User: The target is D-alanine–poly(phosphoribitol) ligase subunit 2 from Kordia, and the binder is a 76-residue minibinder.

Target sequence: MKEKFAIILSEILENTITPENIPEDVDLISYFEITSLNMIYLMLEIENVFDVEVNLEEVDVKTFFTYKSIKEFIEREQS

Starting design: SKELEAAGKIKFDEELFKKLDEIKDEEEKFEKVEKAIEDLMKIGGDKSLSEETREKARKLLEKYLIELKKMVKAMK

In silico complex, binder last:
């Protein structure tokens, strides 16, 4: 999972991000300086790559602030 | 104070959200929505602020992200 997520981040940030560069439980917005458009494309790529639905009316947006919470969300939606 | 500054930004962006449909220039609307989202993401992630302030920012952020997603899809 973290390898695919690193690919997503690399595309969005237009920079090479490796799985080792992604902290588990740190605010990704501050860590990677994620913009408003970065956040939208991140959610869209998560839906596409992991075949899940991100419904902001049902999912608390803080779910997408850390890799740990993103991973837990994906695992819930895929199970 | 820092709490008062954050509360003022949230109130401003809350009032802006109510008036988004009144902005007829799509480029202007897009820029204002982007700015609001960036303000709210900073407030929502700022651990030096109270949880109440951070939660208010995050709830408004959800509304703006829904709006920005619609605008991005329309730009095709």
């Amino acid at each position: 999972m973290k390898e695919k997520f690193a690919i997503i981040l690399s595309e969005i940030l237009e920079n090479t991000i490796t799985p080792e560069n992604i902290p588990e439980d740190v605010d990704l917005i501050s860590y990677f300086e994620i913009t408003s458009l970065n956040m939208i494309y991140l959610m869209l790529e998560i839906e596409n790559v992991f075949d899940v639905e991100v419904n902001l009316e049902e999912v608390d947006v803080k779910t997408f602030f850390t890799y740990k919470s993103i991973k837990e969300f994906i695992e819930r939606e895929q199970s | 104070s820092k709490e008062l500054e954050a509360a003022g930004k949230i109130k401003f962006d809350e009032e802006l959200f109510k008036k988004l449909d009144e902005i007829k220039d799509e480029e202007e609307k897009f820029e204002k929505v982007e700015k609001a989202i960036e303000d709210l993401m900073k407030i929502g992630g700022d651990k030096s602020l109270s949880e109440e302030t951070r939660e208010k920012a995050r709830k408004l952020l959800e509304k703006y992200l829904i709006e920005l997603k619609k605008m991005v899809k329309a730009m095709k």

How does this design sit on the target?

Expert: It uses its second and third helices. On helix 2, Phe30 rests against target Leu37, Ile37 against target Ser36, and Met41 against target Ile29, Thr35 and Met39.

On helix 3, Arg58, Leu61 and Glu62 gather around target Val61. Further along, Leu65 meets target Met39 and Ile40, Ile66 meets target Leu56, and Leu68 covers target Ser36, Leu37 and Ile40. Lys69 forms a salt bridge with target Glu47, and Val72 touches target Tyr41. All structures and binding effects here are computed, not measured.

User: What does Glu62→Lys do in the binder's helix 3?

Expert: The mutant ranks about level with the start, which remains the incumbent, the best design so far. Glu62 lies near the like charge of target Asp60 and hydrogen-bonds to the backbone of target Val61. Lysine removes that charge pairing and still touches Val61, but the hydrogen bond goes, and binder Leu65 shifts from target Met39 and Ile40 to Val61. The gains and losses may cancel.

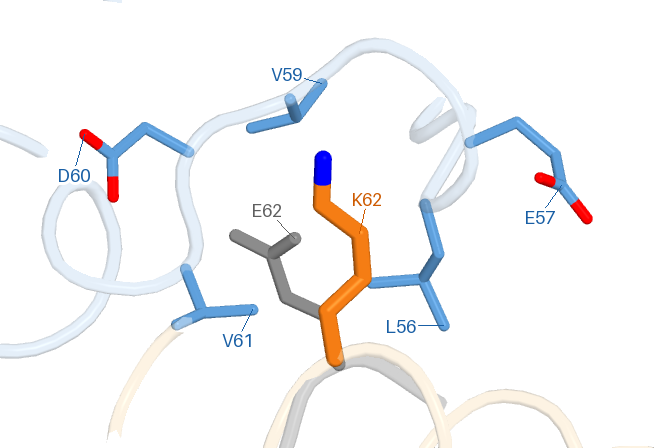
Glu62→Lys near target Asp60 and Val61, with the old side chain gray, the new one orange and target residues blue. Throughout, dashed lines are the polar contacts of just the one model drawn; the discussion ignores those that don't recur across predictions.

User: And Leu68→Phe, further along that helix?

Expert: Predicted binding is essentially unchanged, so leucine stays. The ring covers the same target residues, Ser36, Leu37 and Ile40. Binder Glu34 and Glu38 gain hydrogen bonds to Ser36, while binder Phe30 loses Leu37. There seems to be room for phenylalanine in this design, but no net benefit.

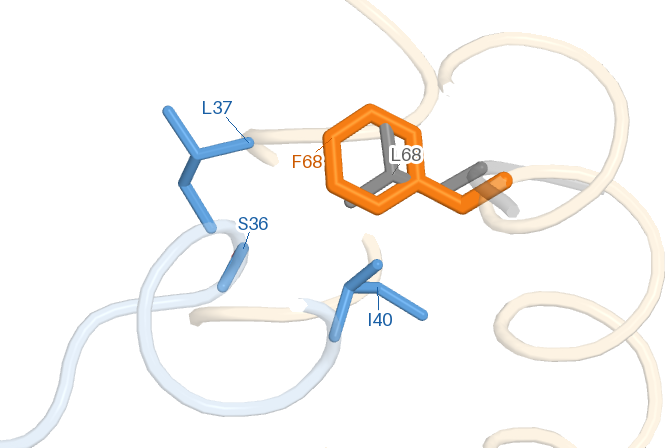
Leu68→Phe beside target Ser36, Leu37 and Ile40.

User: How does Lys69→Asn fare, next door?

Expert: It ranks far lower and is dropped. The mutant cannot be placed reliably on the target, so its contacts are unknown. Asparagine is short and neutral, and probably lacks the reach and charge that let lysine engage the target around Glu47.

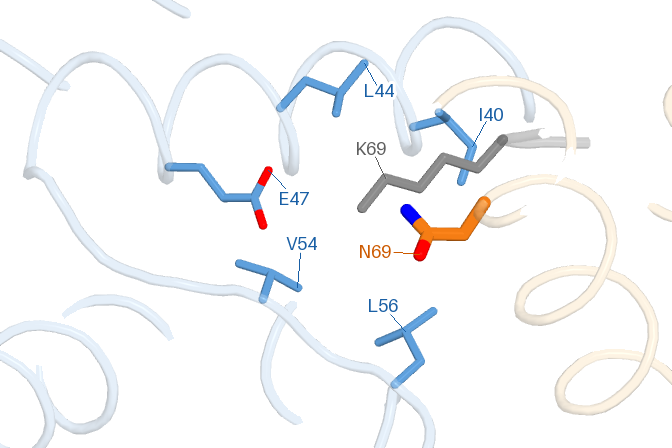
Lys69→Asn with target Glu47, Val54 and Leu56.

User: What about Glu34→Lys in helix 2?

Expert: This mutant is a better predicted binder and becomes the incumbent. Glutamate only grazes target Ser36 and Leu37, whereas lysine lies against both. One turn along, binder Glu38 also settles onto Ser36, hydrogen-bonding to its side chain and backbone. Removing one of two neighboring negative charges may help this stretch of helix sit against the target.

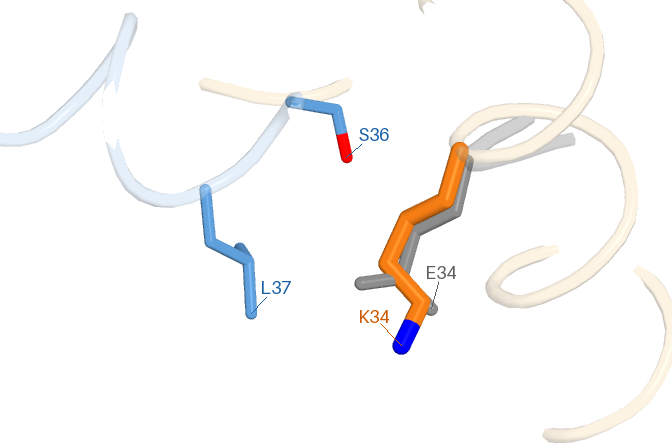
Glu34→Lys beside target Ser36 and Leu37.

User: With Lys34 in place, what does Glu62→Lys do?

Expert: It scores above the incumbent and is kept. As before, lysine keeps contact with target Val61, gives up the backbone hydrogen bond and ends the like-charge pairing with target Asp60. Binder Leu65 loses target Met39, Ile40 and Leu56. Charge relief is a plausible benefit, but the contacts do not explain why it pays only in this background.

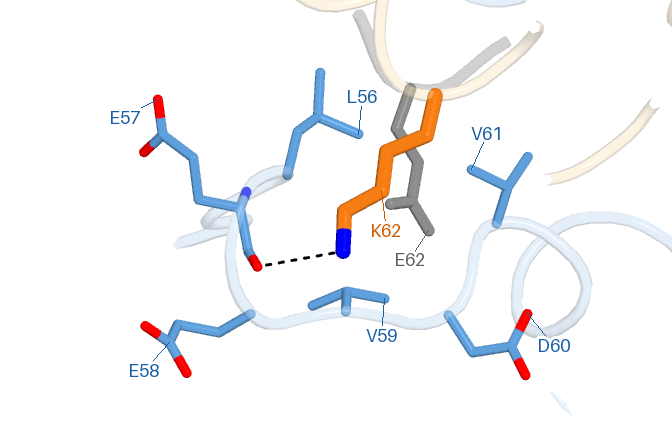
Glu62→Lys beside the target stretch from Leu56 to Val61.

User: What happens with Lys34→Tyr and Ile66→Phe together?

Expert: The calculation strongly disfavors the pair, and neither is kept. In the incumbent, Lys34 lies on target Ser36 and Leu37, and Ile66 on target Leu56. The mutant has no dependable modelled arrangement. Either aromatic ring could be too bulky for its site, but their effects cannot be separated.

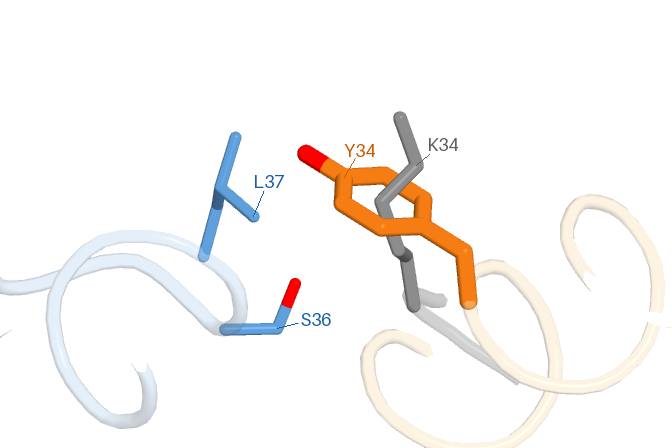
Lys34→Tyr next to target Ser36 and Leu37.

User: And Leu61→Met with Leu68→Phe, both in helix 3?

Expert: This mutant is predicted to bind far worse, so both leucines stay. Leu61 normally touches target Val61 and Phe65, and Leu68 target Ser36, Leu37 and Ile40, but the mutant's placement is too uncertain to compare. Since Leu68→Phe alone is neutral in the starting design, suspicion falls on the more flexible methionine. The background has changed, however, and Leu61→Met is not isolated.

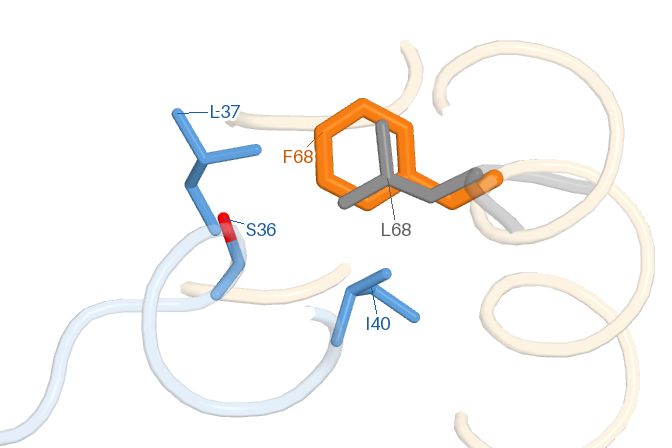
Leu68→Phe with target Ser36, Leu37 and Ile40.

User: How does Leu65→Trp compare with the incumbent?

Expert: It scores far below and is set aside. Leu65 sits midway along the binding face of helix 3, touching target Val61 in the incumbent. No trustworthy complex emerges with tryptophan. Its large double ring may keep the helix from seating on the target.

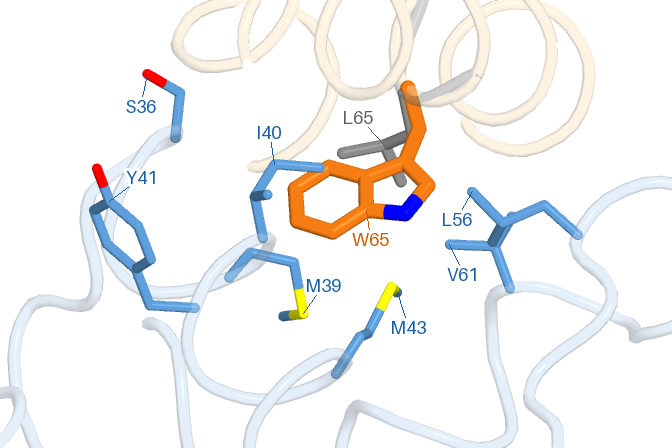
Leu65→Trp laid onto the earlier design's pose, among target Met39, Ile40, Met43, Leu56 and Val61.

User: What does Lys34→Gln give?

Expert: A better predicted binder, and Gln34 is carried forward. Glutamine touches target Ser36 and Leu37 just as lysine does, so the contacts do not account for the gain. The result does suggest that this position needs no positive charge, and that the earlier benefit comes from losing glutamate or from closer packing.

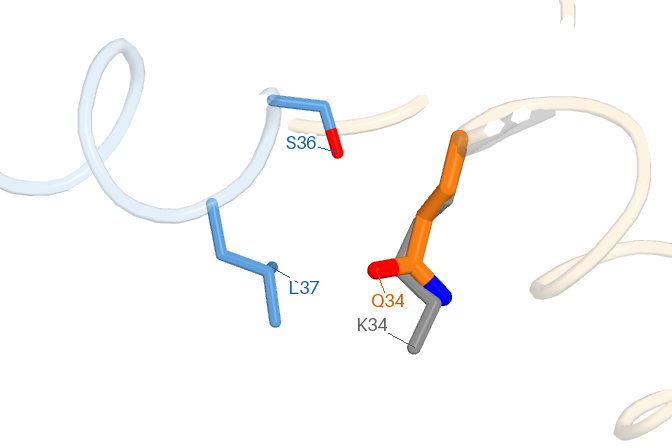
Lys34→Gln beside target Ser36 and Leu37.

User: What about Leu68→Val?

Expert: The mutant ranks far lower, and leucine is retained. Valine still reaches target Ile40 but loses Ser36 and Leu37. Binder Gln34 also stops packing against those two, and binder Leu61 leaves target Phe65. New contacts, including hydrogen bonds to target Ser36 and Leu56, do not compensate. Valine, a carbon shorter and less suited to helices, appears unable to span this patch.

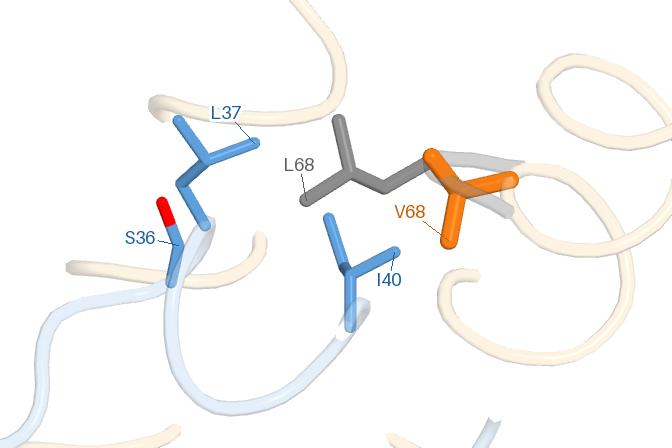
Leu68→Val facing target Ser36, Leu37 and Ile40.

User: And Met41→Trp in helix 2?

Expert: It is a much poorer predicted binder and is not kept. Tryptophan holds methionine's contacts with target Ile29 and Met39 and adds Phe65, while binder Lys69 gains bonds to target Glu47 and Val54. But binder Glu38 loses its hydrogen bonds to target Ser36, and binder Gln34 trades packing on target Leu37 for a bond to Ser36. The ring may win its extra contact by displacing helix 2.

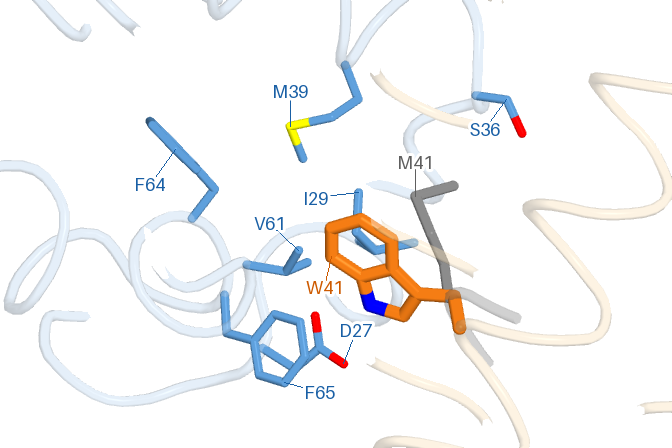
Met41→Trp among target Ile29, Ser36, Met39 and Phe65.

User: How does Lys69→Arg do?

Expert: The calculation favors it, making this mutant the incumbent. In the preceding design, Lys69 rests on target Leu56, without the salt bridge seen at the start. Arginine keeps that contact and adds a hydrogen bond to the backbone of target Val54. Its longer side chain, tipped with several hydrogen-bond donors, probably reaches this loop more easily.

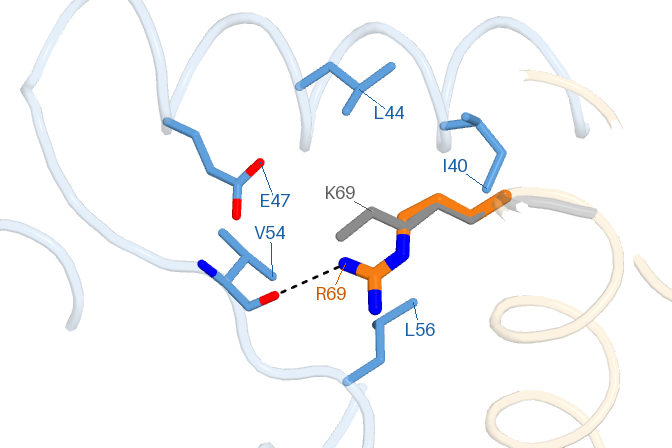
Lys69→Arg near target Glu47, Val54 and Leu56.

User: What is the effect of Glu38→Asp in helix 2?

Expert: It scores about the same, so the incumbent keeps Glu38. Glutamate lies against target Thr35 and Ser36 and hydrogen-bonds to both the side chain and backbone of Ser36. The shorter aspartate retains only the backbone bond, which suggests that the other contacts add little.

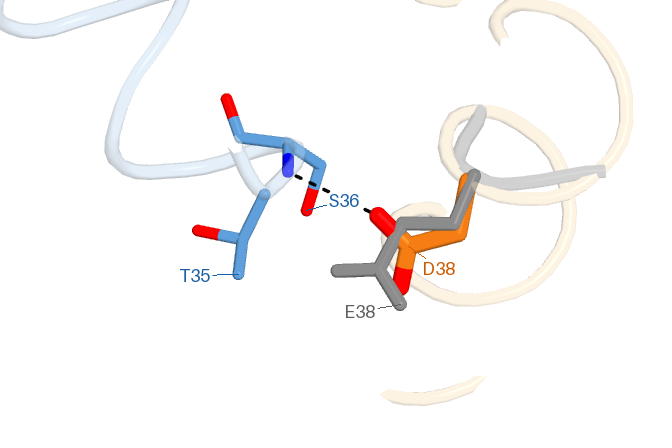
Glu38→Asp beside target Thr35 and Ser36.

User: And Leu68→Tyr?

Expert: It is predicted to bind much worse and is dropped. Tyrosine covers target Ser36, Leu37 and Ile40 as leucine does, but binder Phe30 and Gln34 both lose Leu37, and binder Lys62 shifts its packing from target Leu56 to Glu57. Since phenylalanine is tolerated in the starting design, size alone is an incomplete explanation. The added hydroxyl may be costly on this largely nonpolar patch.

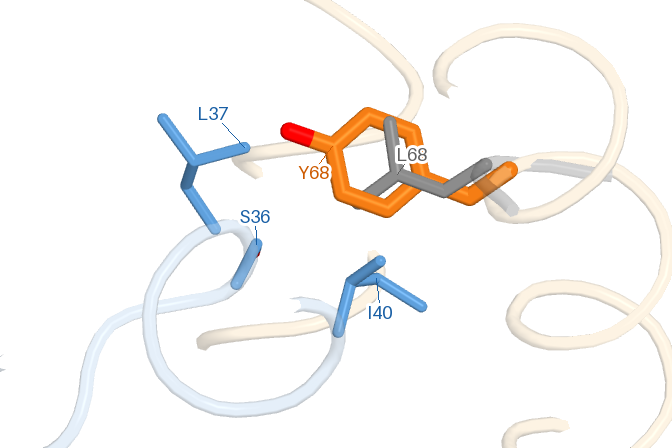
Leu68→Tyr against target Ser36, Leu37 and Ile40.

User: What if Ile66→Thr accompanies Leu68→Tyr?

Expert: That mutant also falls far below the incumbent, and neither replacement is kept. Ile66 lies against target Leu56 and Glu57, which the smaller, more polar threonine hardly reaches. Tyr68 holds target Ser36 and Ile40, but target Leu37 loses contact with it and with binder Phe30 and Gln34. Tyrosine alone is already strongly disfavored, so threonine's share is unclear.

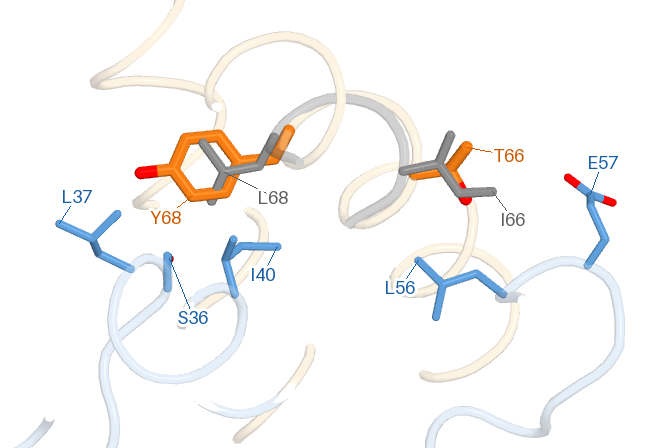
Ile66→Thr and Leu68→Tyr with target Ser36, Leu37, Ile40, Leu56 and Glu57.

User: How does Leu61→Ile rank?

Expert: Far lower, so Leu61 stays. Leucine touches target Val61 and Phe65, while isoleucine reaches only Val61. Binder Arg58 also loses target Val61, and binder Gln34 loses target Ser36, although binder Leu65 regains target Met39 and Ile40. The two side chains are isomers, so shape is the likely cause: isoleucine branches nearer the backbone and puts less bulk at its tip.

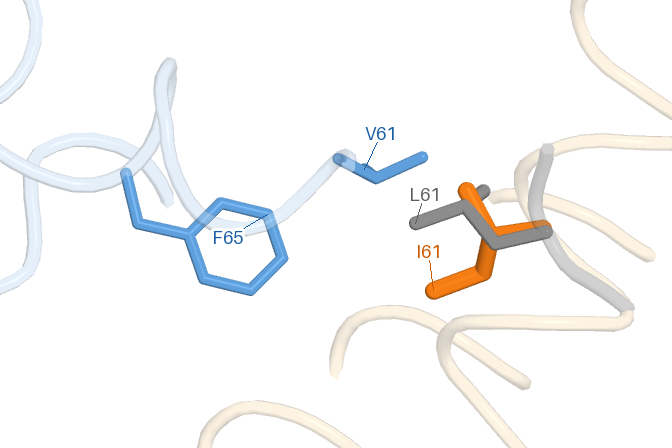
Leu61→Ile beside target Val61 and Phe65.

User: What does Met41→Tyr do?

Expert: It gives a poorer predicted binder, and methionine remains. Methionine touches target Ile29, Thr35 and Met39. Tyrosine keeps only Ile29 of these, adding Phe65 and hydrogen bonds to target Asp27 and the backbone of Ser30. As with tryptophan, binder Gln34 loses target Leu37 and binder Glu38 loses its bond to the backbone of target Ser36. A large ring here seems to unsettle neighboring contacts.

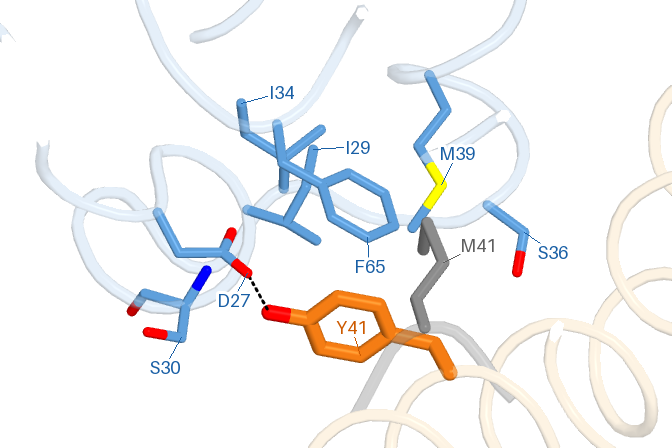
Met41→Tyr among target Asp27, Ile29, Ser30, Met39 and Phe65.

User: And Glu38→Asp together with Lys76→Gln?

Expert: The pair ranks higher, and both are kept. Asp38 again retains just the hydrogen bond to the backbone of target Ser36. At the binder's C-terminus, Lys76 has no consistent partner, and glutamine only brushes target Tyr41 and Leu44. Because Glu38→Asp alone is neutral in the same background, the gain points to Gln76 or to the combination, though such faint contacts do not explain it.

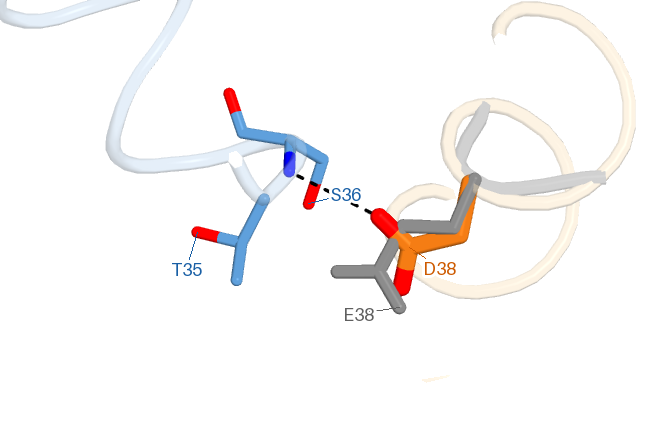
Glu38→Asp next to target Thr35 and Ser36.

User: Which design ranks highest overall?

Expert: That mutant, which differs from the start by Glu34→Gln, Glu38→Asp, Glu62→Lys, Lys69→Arg and Lys76→Gln. It is predicted to bind far better than the start, and its interface is modelled with confidence.

Final design: SKELEAAGKIKFDEELFKKLDEIKDEEEKFEKVQKAIDDLMKIGGDKSLSEETREKARKLLKKYLIELRKMVKAMQ

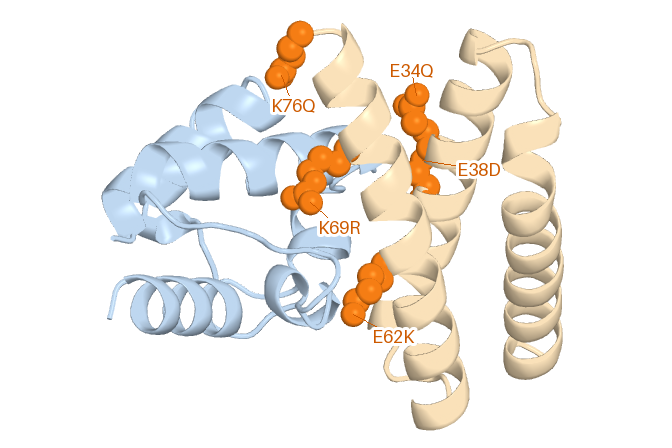
The whole final complex, with the target pale blue, the binder pale orange and the side chains that differ from the start as orange spheres.

User: What does this target want from a binder?

Expert: The predictions favor closely fitted, nonpolar side chains at the center: Leu68 across target Ser36, Leu37 and Ile40, Leu61 on target Val61 and Phe65, and flexible Met41 on target Ile29, Thr35 and Met39. Binder Phe30, Ile37, Arg58, Leu65, Ile66 and Val72 complete the packing.

Around that center, they favor polar residues, several of which bond to the target's backbone. Near target Ser36, neutral glutamine ranks best of the residues tried at binder position 34, and either aspartate or glutamate supplies the hydrogen bond from position 38. Along the target's acidic loop, long positive side chains are preferred: binder Lys62 bonds to the backbone of target Glu57 and Val59, and Arg69 to that of target Val54. The benefit of binder Lys62 depends on background, and that of Gln76 is seen only alongside Asp38.

The calculation disfavors tryptophan or tyrosine at binder position 41, isoleucine at 61, tryptophan at 65, valine or tyrosine at 68, and asparagine at 69. Extra contacts from a larger side chain are not predicted to help when its neighbors lose their hold on target Ser36 and Leu37.